# Refining a nanobody against a DUF218 protein

The target is a DUF218 domain-containing protein from Rhodospirillales.

Target sequence: MLGRTRPAAPVDAVIVLGAALAGPGLPGPALVRRLRHGVAVFRRCGARHLVLSGGIVQSTPAEAVVMRTLARADGIADACIIVEDQSRNTFENGVYCGHLMRENGWRNVLVVTDGFHLPRALLVFRCLGLRVRGEGVPRPATMPRSRWTRHYAIEMLRLMRSAYLFSRGTHKPVLKAVWKN

Starting nanobody (VHH): QVQLQESGGGLVQAGESLRLSCAASGGTFIIVHAGWFRQAPGKEREFVASIEWDGGKRYAMDFVKGRFTISRDNSKNTLYLQMNSLKPEDTAVYYCAAVVVEAGGSGKELELYWGQGTQVTVSS

Predicted structure:
């Protein structure tokens, strides 16, 4: 045991959760910081895949499509990138990314999102039976602490709603449709 | 560090035109996305138009379609907004924004930058 550690298991995928566009075709600040952090994590851990997850929520194109353009500009090879462009909320991020994880047999997966959002994101993935670890983006220096705290408060309420909906089995029809169970 | 500087604002009469410019400078970088926003007094900042730098695909809000045209000059790292048929309701401070990949201490990094804004005033 002394003097040797086993290498960490290779990371199968880093999943970056999307965020609002600032307008059609233009990434917003949250999307930029999440993707920047996700690319850094992807490189640092030597992950095999970078999954960009986010559909059309406020405007076209899908958040994941915008993230792909950014990731490619940052030098990520297209062969490493998987675009998941159907998700419109955190629950669907879990469902559609979970579909990818199940189809590919991925066991070592990191989820990247803002630190205030990460507890709810992890709840969703884990309630869907998916084994993931989290990589939260820290508060950006340009964001006041009060705004960061407000995000956490809102996310706590949303977390409790998500837990309630899972306890009622609300997710099961969607899983049957997407996961084909 | 990248800096964005808007220019070309001013006072014009309704029906006239203005061309706004936004020059990006400071270090080594590649622009990936860029766009224009505006903020009228007492209102929230609103999106006007954007462009994907590579390929030139453009997006614009319906309220400016046919009147405003976004464009860019790759060789000058400059974003433009041609504003035709100006109306008093176009009166606002216009801001440019750009998402860039820039050389940092540890390699390439994505950053979002904003300009300081240029005033456009349209009198009736």
């Amino acid at each position: 045991m002394l003097g040797r550690t086993r290498p960490a298991a290779p990371v199968d995928a880093v999943i970056v959760l999307g965020a609002a566009l600032a307008g059609p075709g233009l990434p917003g600040p949250a999307l930029v910081r999440r993707l920047r952090h996700g690319v850094a994590v992807f490189r640092r851990c030597g992950a095999r895949h970078l999954v960009l997850s986010g559909g059309i929520v406020q405007s076209t194109p899908a958040e994941a499509v915008v993230m792909r353009t950014l990731a490619r500009a940052d030098g990520i090879a297209d062969a490493c990138i998987i675009v998941e462009d159907q998700s419109r909320n955190t629950f669907e991020n879990g469902v559609y990314c979970g579909h990818l994880m199940r189809e590919n047999g991925w066991r070592n997966v990191l989820v990247v999102t803002d630190g205030f959002h990460l507890p709810r994101a992890l709840l969703v993935f884990r309630c869907l039976g998916l084994r993931v670890r989290g990589e939260g983006v820290p508060r950006p220096a340009t964001m006041p602490r009060s705004r960061w705290t407000r995000h956490y408060a809102i996310e706590m309420l949303r977390l409790m709603r998500s837990a309630y909906l899972f306890s009622r089995g609300t997710h099961k029809p969607v899983l049957k449709a997407v996961w084909k169970n | 560090q990248v800096q964005l500087q808007e220019s070309g604002g001013g006072l014009v009469q309704a029906g006239e035109s203005l061309r706004l410019s936004c020059a990006a400078s400071g270090g080594t970088f590649i622009i990936v996305h860029a766009g224009w926003f505006r903020q009228a007094p007492g209102k929230e900042r609103e999106f006007v138009a954007s462009i994907e730098w590579d390929g030139g695909k453009r997006y614009a809000m319906d309220f400016v379609k046919g009147r405003f045209t976004i464009s860019r000059d790759n060789s000058k790292n400059t974003l433009y907004l041609q504003m035709n048929s100006l109306k008093p309701e176009d009166t606002a401070v216009y801001y440019c924004a750009a998402v860039v990949v820039e050389a940092g201490g540890s390699g390439k990094e994505l950053e979002l930058y904003w300009g300081q804004g240029t005033q456009v005033t349209v009198s009736s």

The target's site combines a loop running from Ala22 to Gly28, loop residues Thr60 and Pro61, and a helical surface. There, nonpolar Pro29, Val32, Leu35, Val66, Leu70 and Ala73 lie alongside polar Thr69 and charged Arg36 and Asp74.

All structures and binding effects described here are computed, not measured. Each design makes one change to the parent, the best nanobody so far. Numbering is sequential along each chain and follows no antibody scheme.

## 1. Glu111→Tyr

With Glu111→Tyr in CDR3, the nanobody is expected to be a much weaker binder. Glutamate forms a salt bridge with target Arg36, whereas tyrosine only grazes that residue and target Val32. Binder Leu110 also stops packing against Arg36. In this parent, a charge pair appears to be lost for little in return.

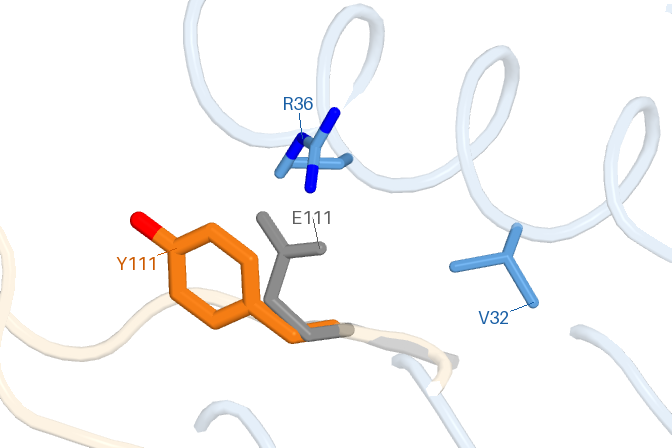
Glu111→Tyr, with the old side chain in gray, the new one in orange, and target Val32 and Arg36 in blue. Only one of the repeated predictions is pictured each time, with dashes for its possible hydrogen bonds; the description keeps to bonds found in a majority of the models.

## 2. Val101→Arg

Val101→Arg, also in CDR3, comes out far behind in the prediction. Valine rests against target Ala73 and Asp74. Arginine might seem a natural partner for the aspartate, but no reliable bound arrangement emerges, perhaps because the spot suits a compact side chain.

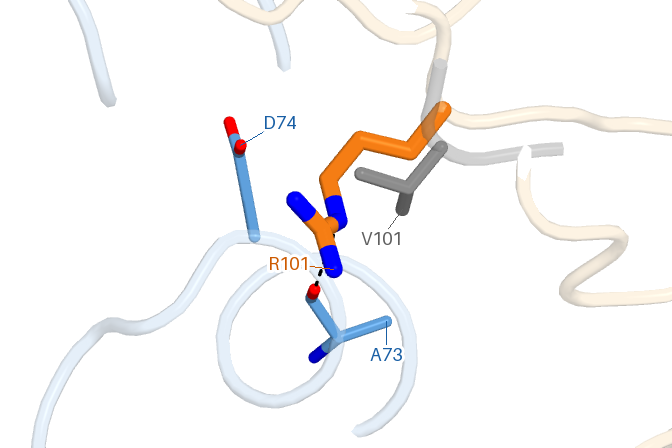
Val101→Arg beside target Ala73 and Asp74.

## 3. Leu112→Gln

The CDR3 change Leu112→Gln is predicted to be very harmful. Leucine's packing against target Pro29 gives way to a hydrogen bond with the backbone of target Pro27. Other contacts shift, and binder Val101 loses target Asp74. The polar bond probably cannot replace the nonpolar fit against a proline ring.

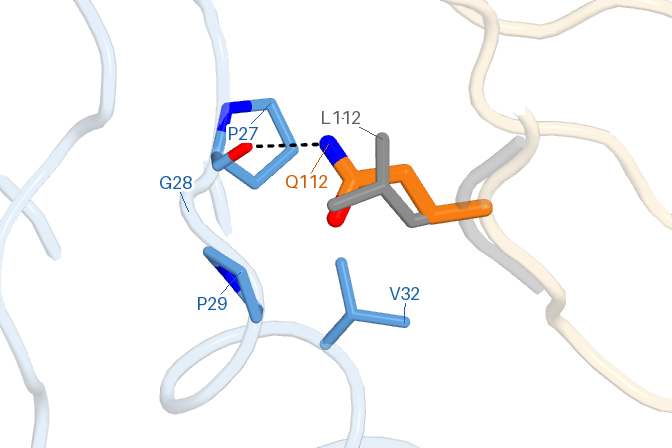
Leu112→Gln with target Pro27, Gly28, Pro29 and Val32.

## 4. Leu112→Pro

Leu112→Pro is expected to give a far weaker binder. This design cannot be placed on the target with confidence. Proline is nonpolar, but it is short and restricts the backbone, so it may fail to reach target Pro29 as leucine does.

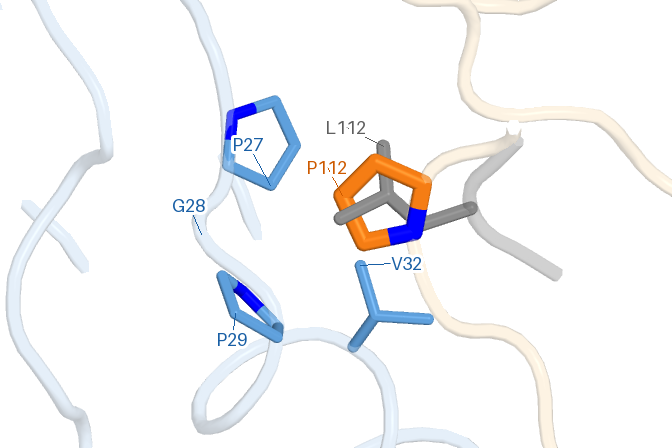
Leu112→Pro laid onto the parent's pose, with target Pro27, Gly28, Pro29 and Val32.

## 5. Ala34→Phe

In CDR1, Ala34→Phe falls far behind the parent in the prediction. Alanine lightly brushes target Leu26, and with phenylalanine the binding mode becomes uncertain. A light contact need not mean there is room for an aromatic ring.

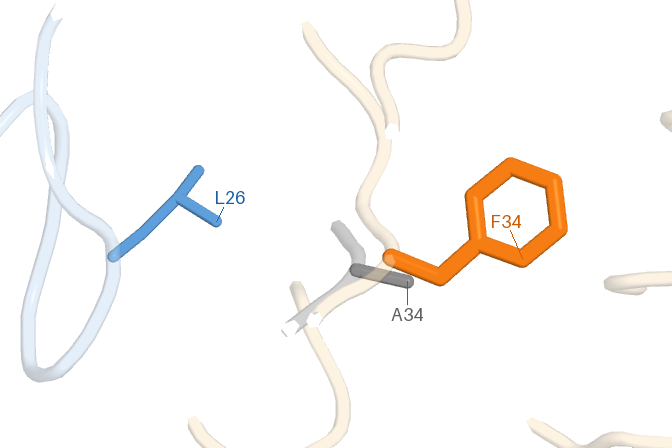
Ala34→Phe near target Leu26.

## 6. His33→Ala

His33→Ala in CDR1 is predicted to be harmless but no improvement, so the parent stays. Histidine hydrogen-bonds to the target's Gly25 backbone and lies against its Pro27 and Leu70. Alanine merely skims target Gly25 and Leu26, which suggests that histidine's contacts bring little net benefit.

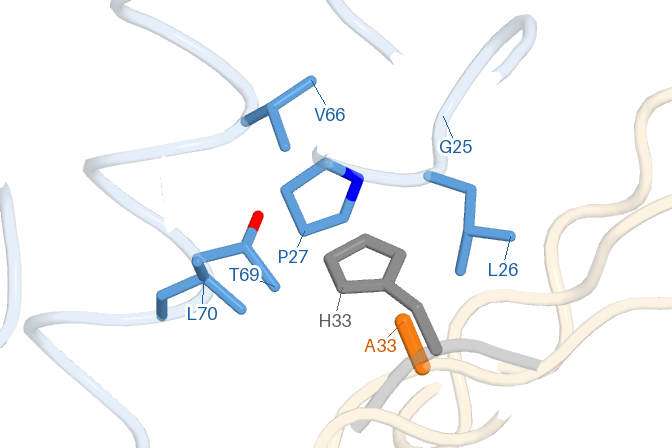
His33→Ala with target Gly25, Leu26, Pro27 and Leu70.

## 7. Glu109→Gly

Glu109→Gly in CDR3 comes out ahead in the prediction, and this design becomes the parent. Glutamate makes only glancing contact with target Arg36 and Asp74, and glycine only with Asp74. Binder Met61 gains packing against target Pro24, while binder Lys108 loses its packing against Asp74. Removing a negative charge near the aspartate may help, as may glycine's backbone freedom, but the contacts do not settle the cause.

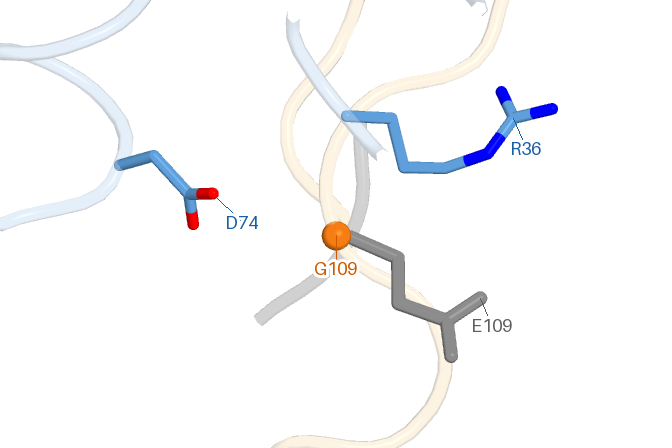
Glu109→Gly beside target Arg36 and Asp74.

## 8. Glu111→Tyr

Made in the parent carrying Gly109, Glu111→Tyr is predicted to be helpful and is kept. As in design 1, both the salt bridge and binder Leu110's packing with target Arg36 disappear. This time, however, tyrosine packs against the arginine, whose flat, charged end suits an aromatic ring.

Only position 109 distinguishes the two designs, so glycine may let the loop seat the ring. A change's value can depend on its neighbours.

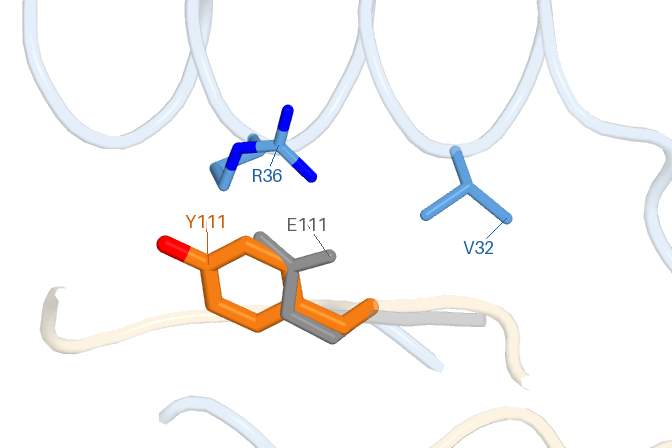
Glu111→Tyr with target Val32 and Arg36.

## 9. Leu110→Tyr

The design with Leu110→Tyr in CDR3 is expected to be a much weaker binder. Leucine sits against target Leu35, Leu70 and Asp74, and its backbone hydrogen-bonds to target Arg36. Tyrosine keeps all this, adds packing with target Arg36 and Val39, and hydrogen-bonds to Asp74 and the Leu70 backbone.

These added contacts do not explain the result. Burying a larger, more polar group may cost more than it gains.

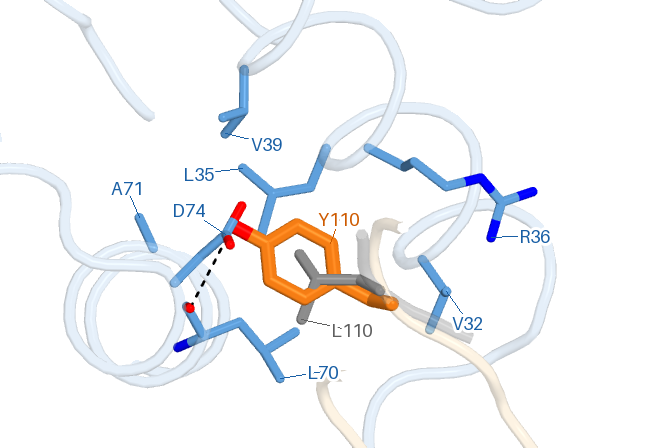
Leu110→Tyr among target Leu35, Arg36, Val39, Leu70 and Asp74.

## 10. Leu110→Gly

Leu110→Gly is predicted to be severely harmful. Removing the side chain that meets target Leu35, Leu70 and Asp74 leaves no dependable model of the complex. Together with design 9, this suggests a need for a nonpolar group of about leucine's size.

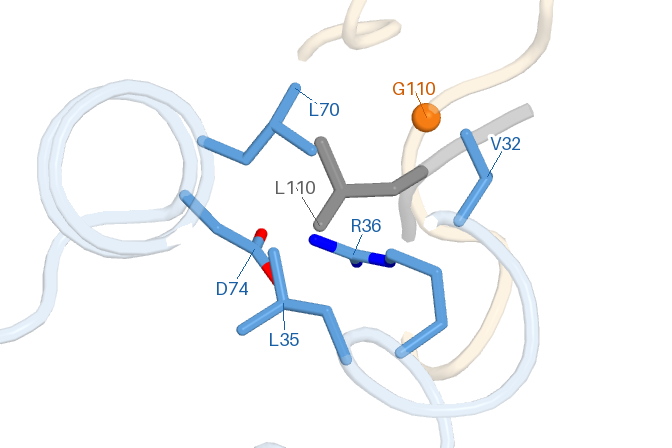
Leu110→Gly with target Leu35, Arg36, Leu70 and Asp74.

## 11. Tyr111→Thr

Tyr111→Thr lands far behind in the prediction. Where tyrosine lies against target Arg36, threonine hardly reaches it or target Val32. It offers neither a ring nor glutamate's charge, which probably leaves the arginine without a good partner here.

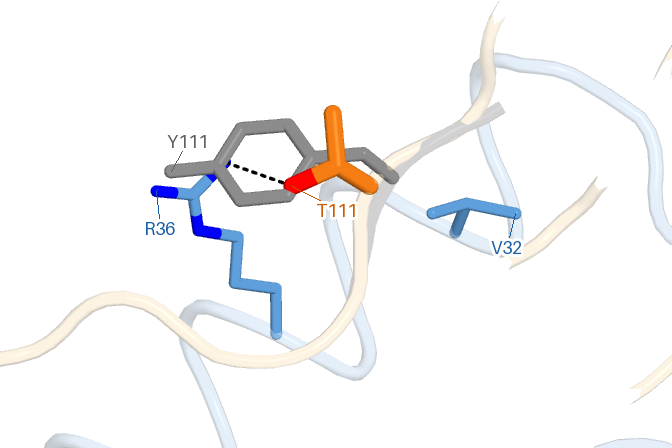
Tyr111→Thr beside target Val32 and Arg36.

## 12. Val32→Ile

Val32→Ile in the nanobody's CDR1 is expected to give a weaker binder. Both side chains contact target Leu70 and Ala73, but binder His33 shifts from target Pro27, Thr69 and Leu70 toward Gly25 and Leu26. Since alanine is tolerated at position 33, that shift alone is a doubtful explanation. The extra carbon may crowd a snug fit.

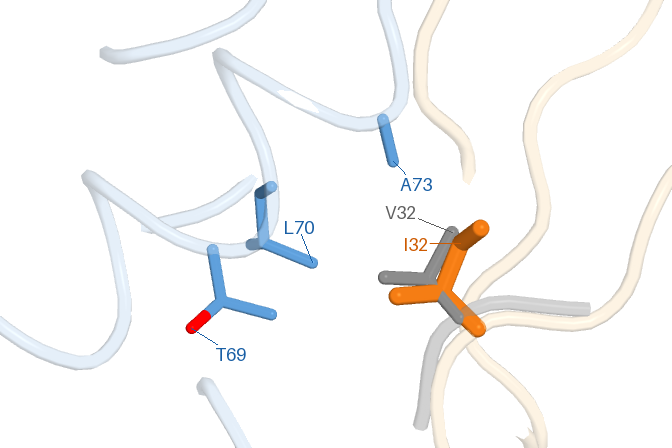
Binder Val32→Ile with target Thr69, Leu70 and Ala73.

## 13. Gly35→Trp

Gly35→Trp in CDR1 is predicted to do great harm. Glycine just reaches target Leu26, and the tryptophan design finds no convincing placement. As at binder position 34, there may be no space for a bulky ring.

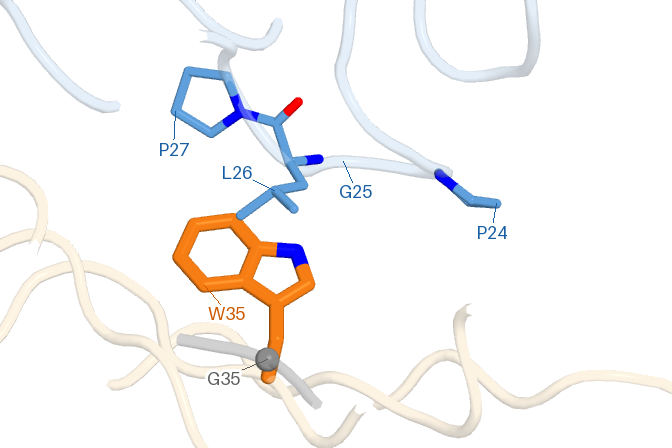
Gly35→Trp beside target Pro24, Gly25, Leu26 and Pro27.

## 14. Tyr59→Phe

In CDR2, Tyr59→Phe comes out about level in the prediction and is not carried forward. Either ring packs against target Pro24, Gly25 and Pro61, so the hydroxyl seems dispensable. New contacts from binder Phe47 and Ser50 to target Leu26 bring no clear advantage.

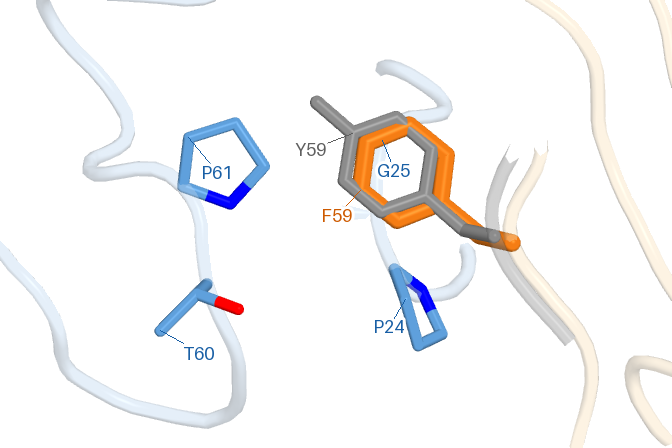
Tyr59→Phe with target Pro24, Gly25, Thr60 and Pro61.

## 15. His33→Tyr

His33→Tyr in CDR1 is expected to make a stronger binder and is kept. Tyrosine gives up histidine's hydrogen bond to the target Gly25 backbone but retains packing with target Pro27, Thr69 and Leu70. It adds packing with target Gly25 and Val66 and a hydrogen bond to Thr69. Binder Ser50 now bonds to the Gly25 backbone, and both it and binder Phe47 gain contact with target Leu26.

The larger ring plausibly bridges the target's loop and helix better than histidine or alanine. A position that tolerates alanine can still be improved.

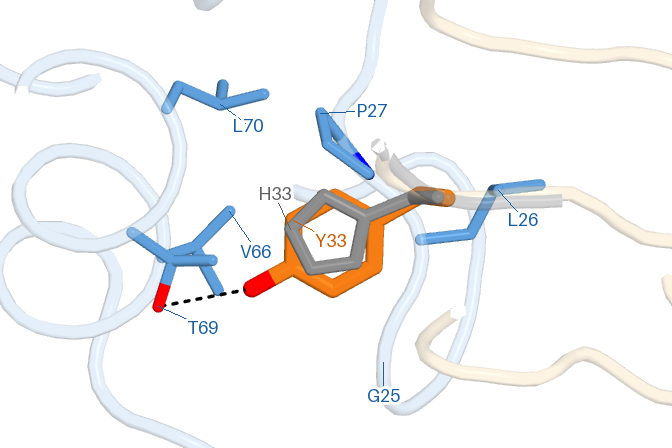
His33→Tyr among target Gly25, Pro27, Val66, Thr69 and Leu70.

## The resulting nanobody

Design 15 is the best overall, carrying His33→Tyr, Glu109→Gly and Glu111→Tyr. It is expected to be a much stronger binder than the starting nanobody, and its interface is modelled with confidence.

Final sequence: QVQLQESGGGLVQAGESLRLSCAASGGTFIIVYAGWFRQAPGKEREFVASIEWDGGKRYAMDFVKGRFTISRDNSKNTLYLQMNSLKPEDTAVYYCAAVVVEAGGSGKGLYLYWGQGTQVTVSS

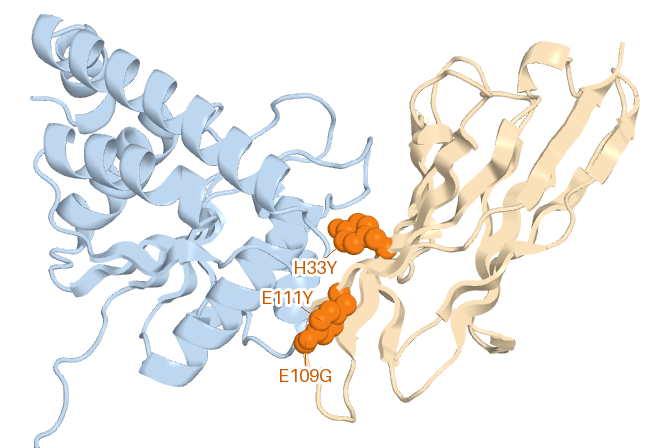
The final complex, with the target in pale blue, the binder in pale orange and the changed side chains as orange spheres.

## What this target wants from a binder

On the target's helices, the predictions favor nonpolar binder side chains of modest size: Val32 and Val101 against target Ala73, Leu110 against target Leu35 and Leu70, and Leu112 against target Pro29. They also favor tyrosine at binder position 33, spanning loop and helix, and at 111 against target Arg36 when Gly109 accompanies it.

The target loop around Pro24 and Leu26 is covered by binder aromatics Phe37, Phe47 and Tyr59, with help from Met61, Val99 and hydrogen bonds from Ser50. Of these, only position 59 is varied, and phenylalanine serves about equally well.

The predictions disfavor bulky rings at binder positions 34 and 35, isoleucine at 32, arginine at 101, tyrosine or glycine at 110, threonine at 111, and glutamine or proline at 112.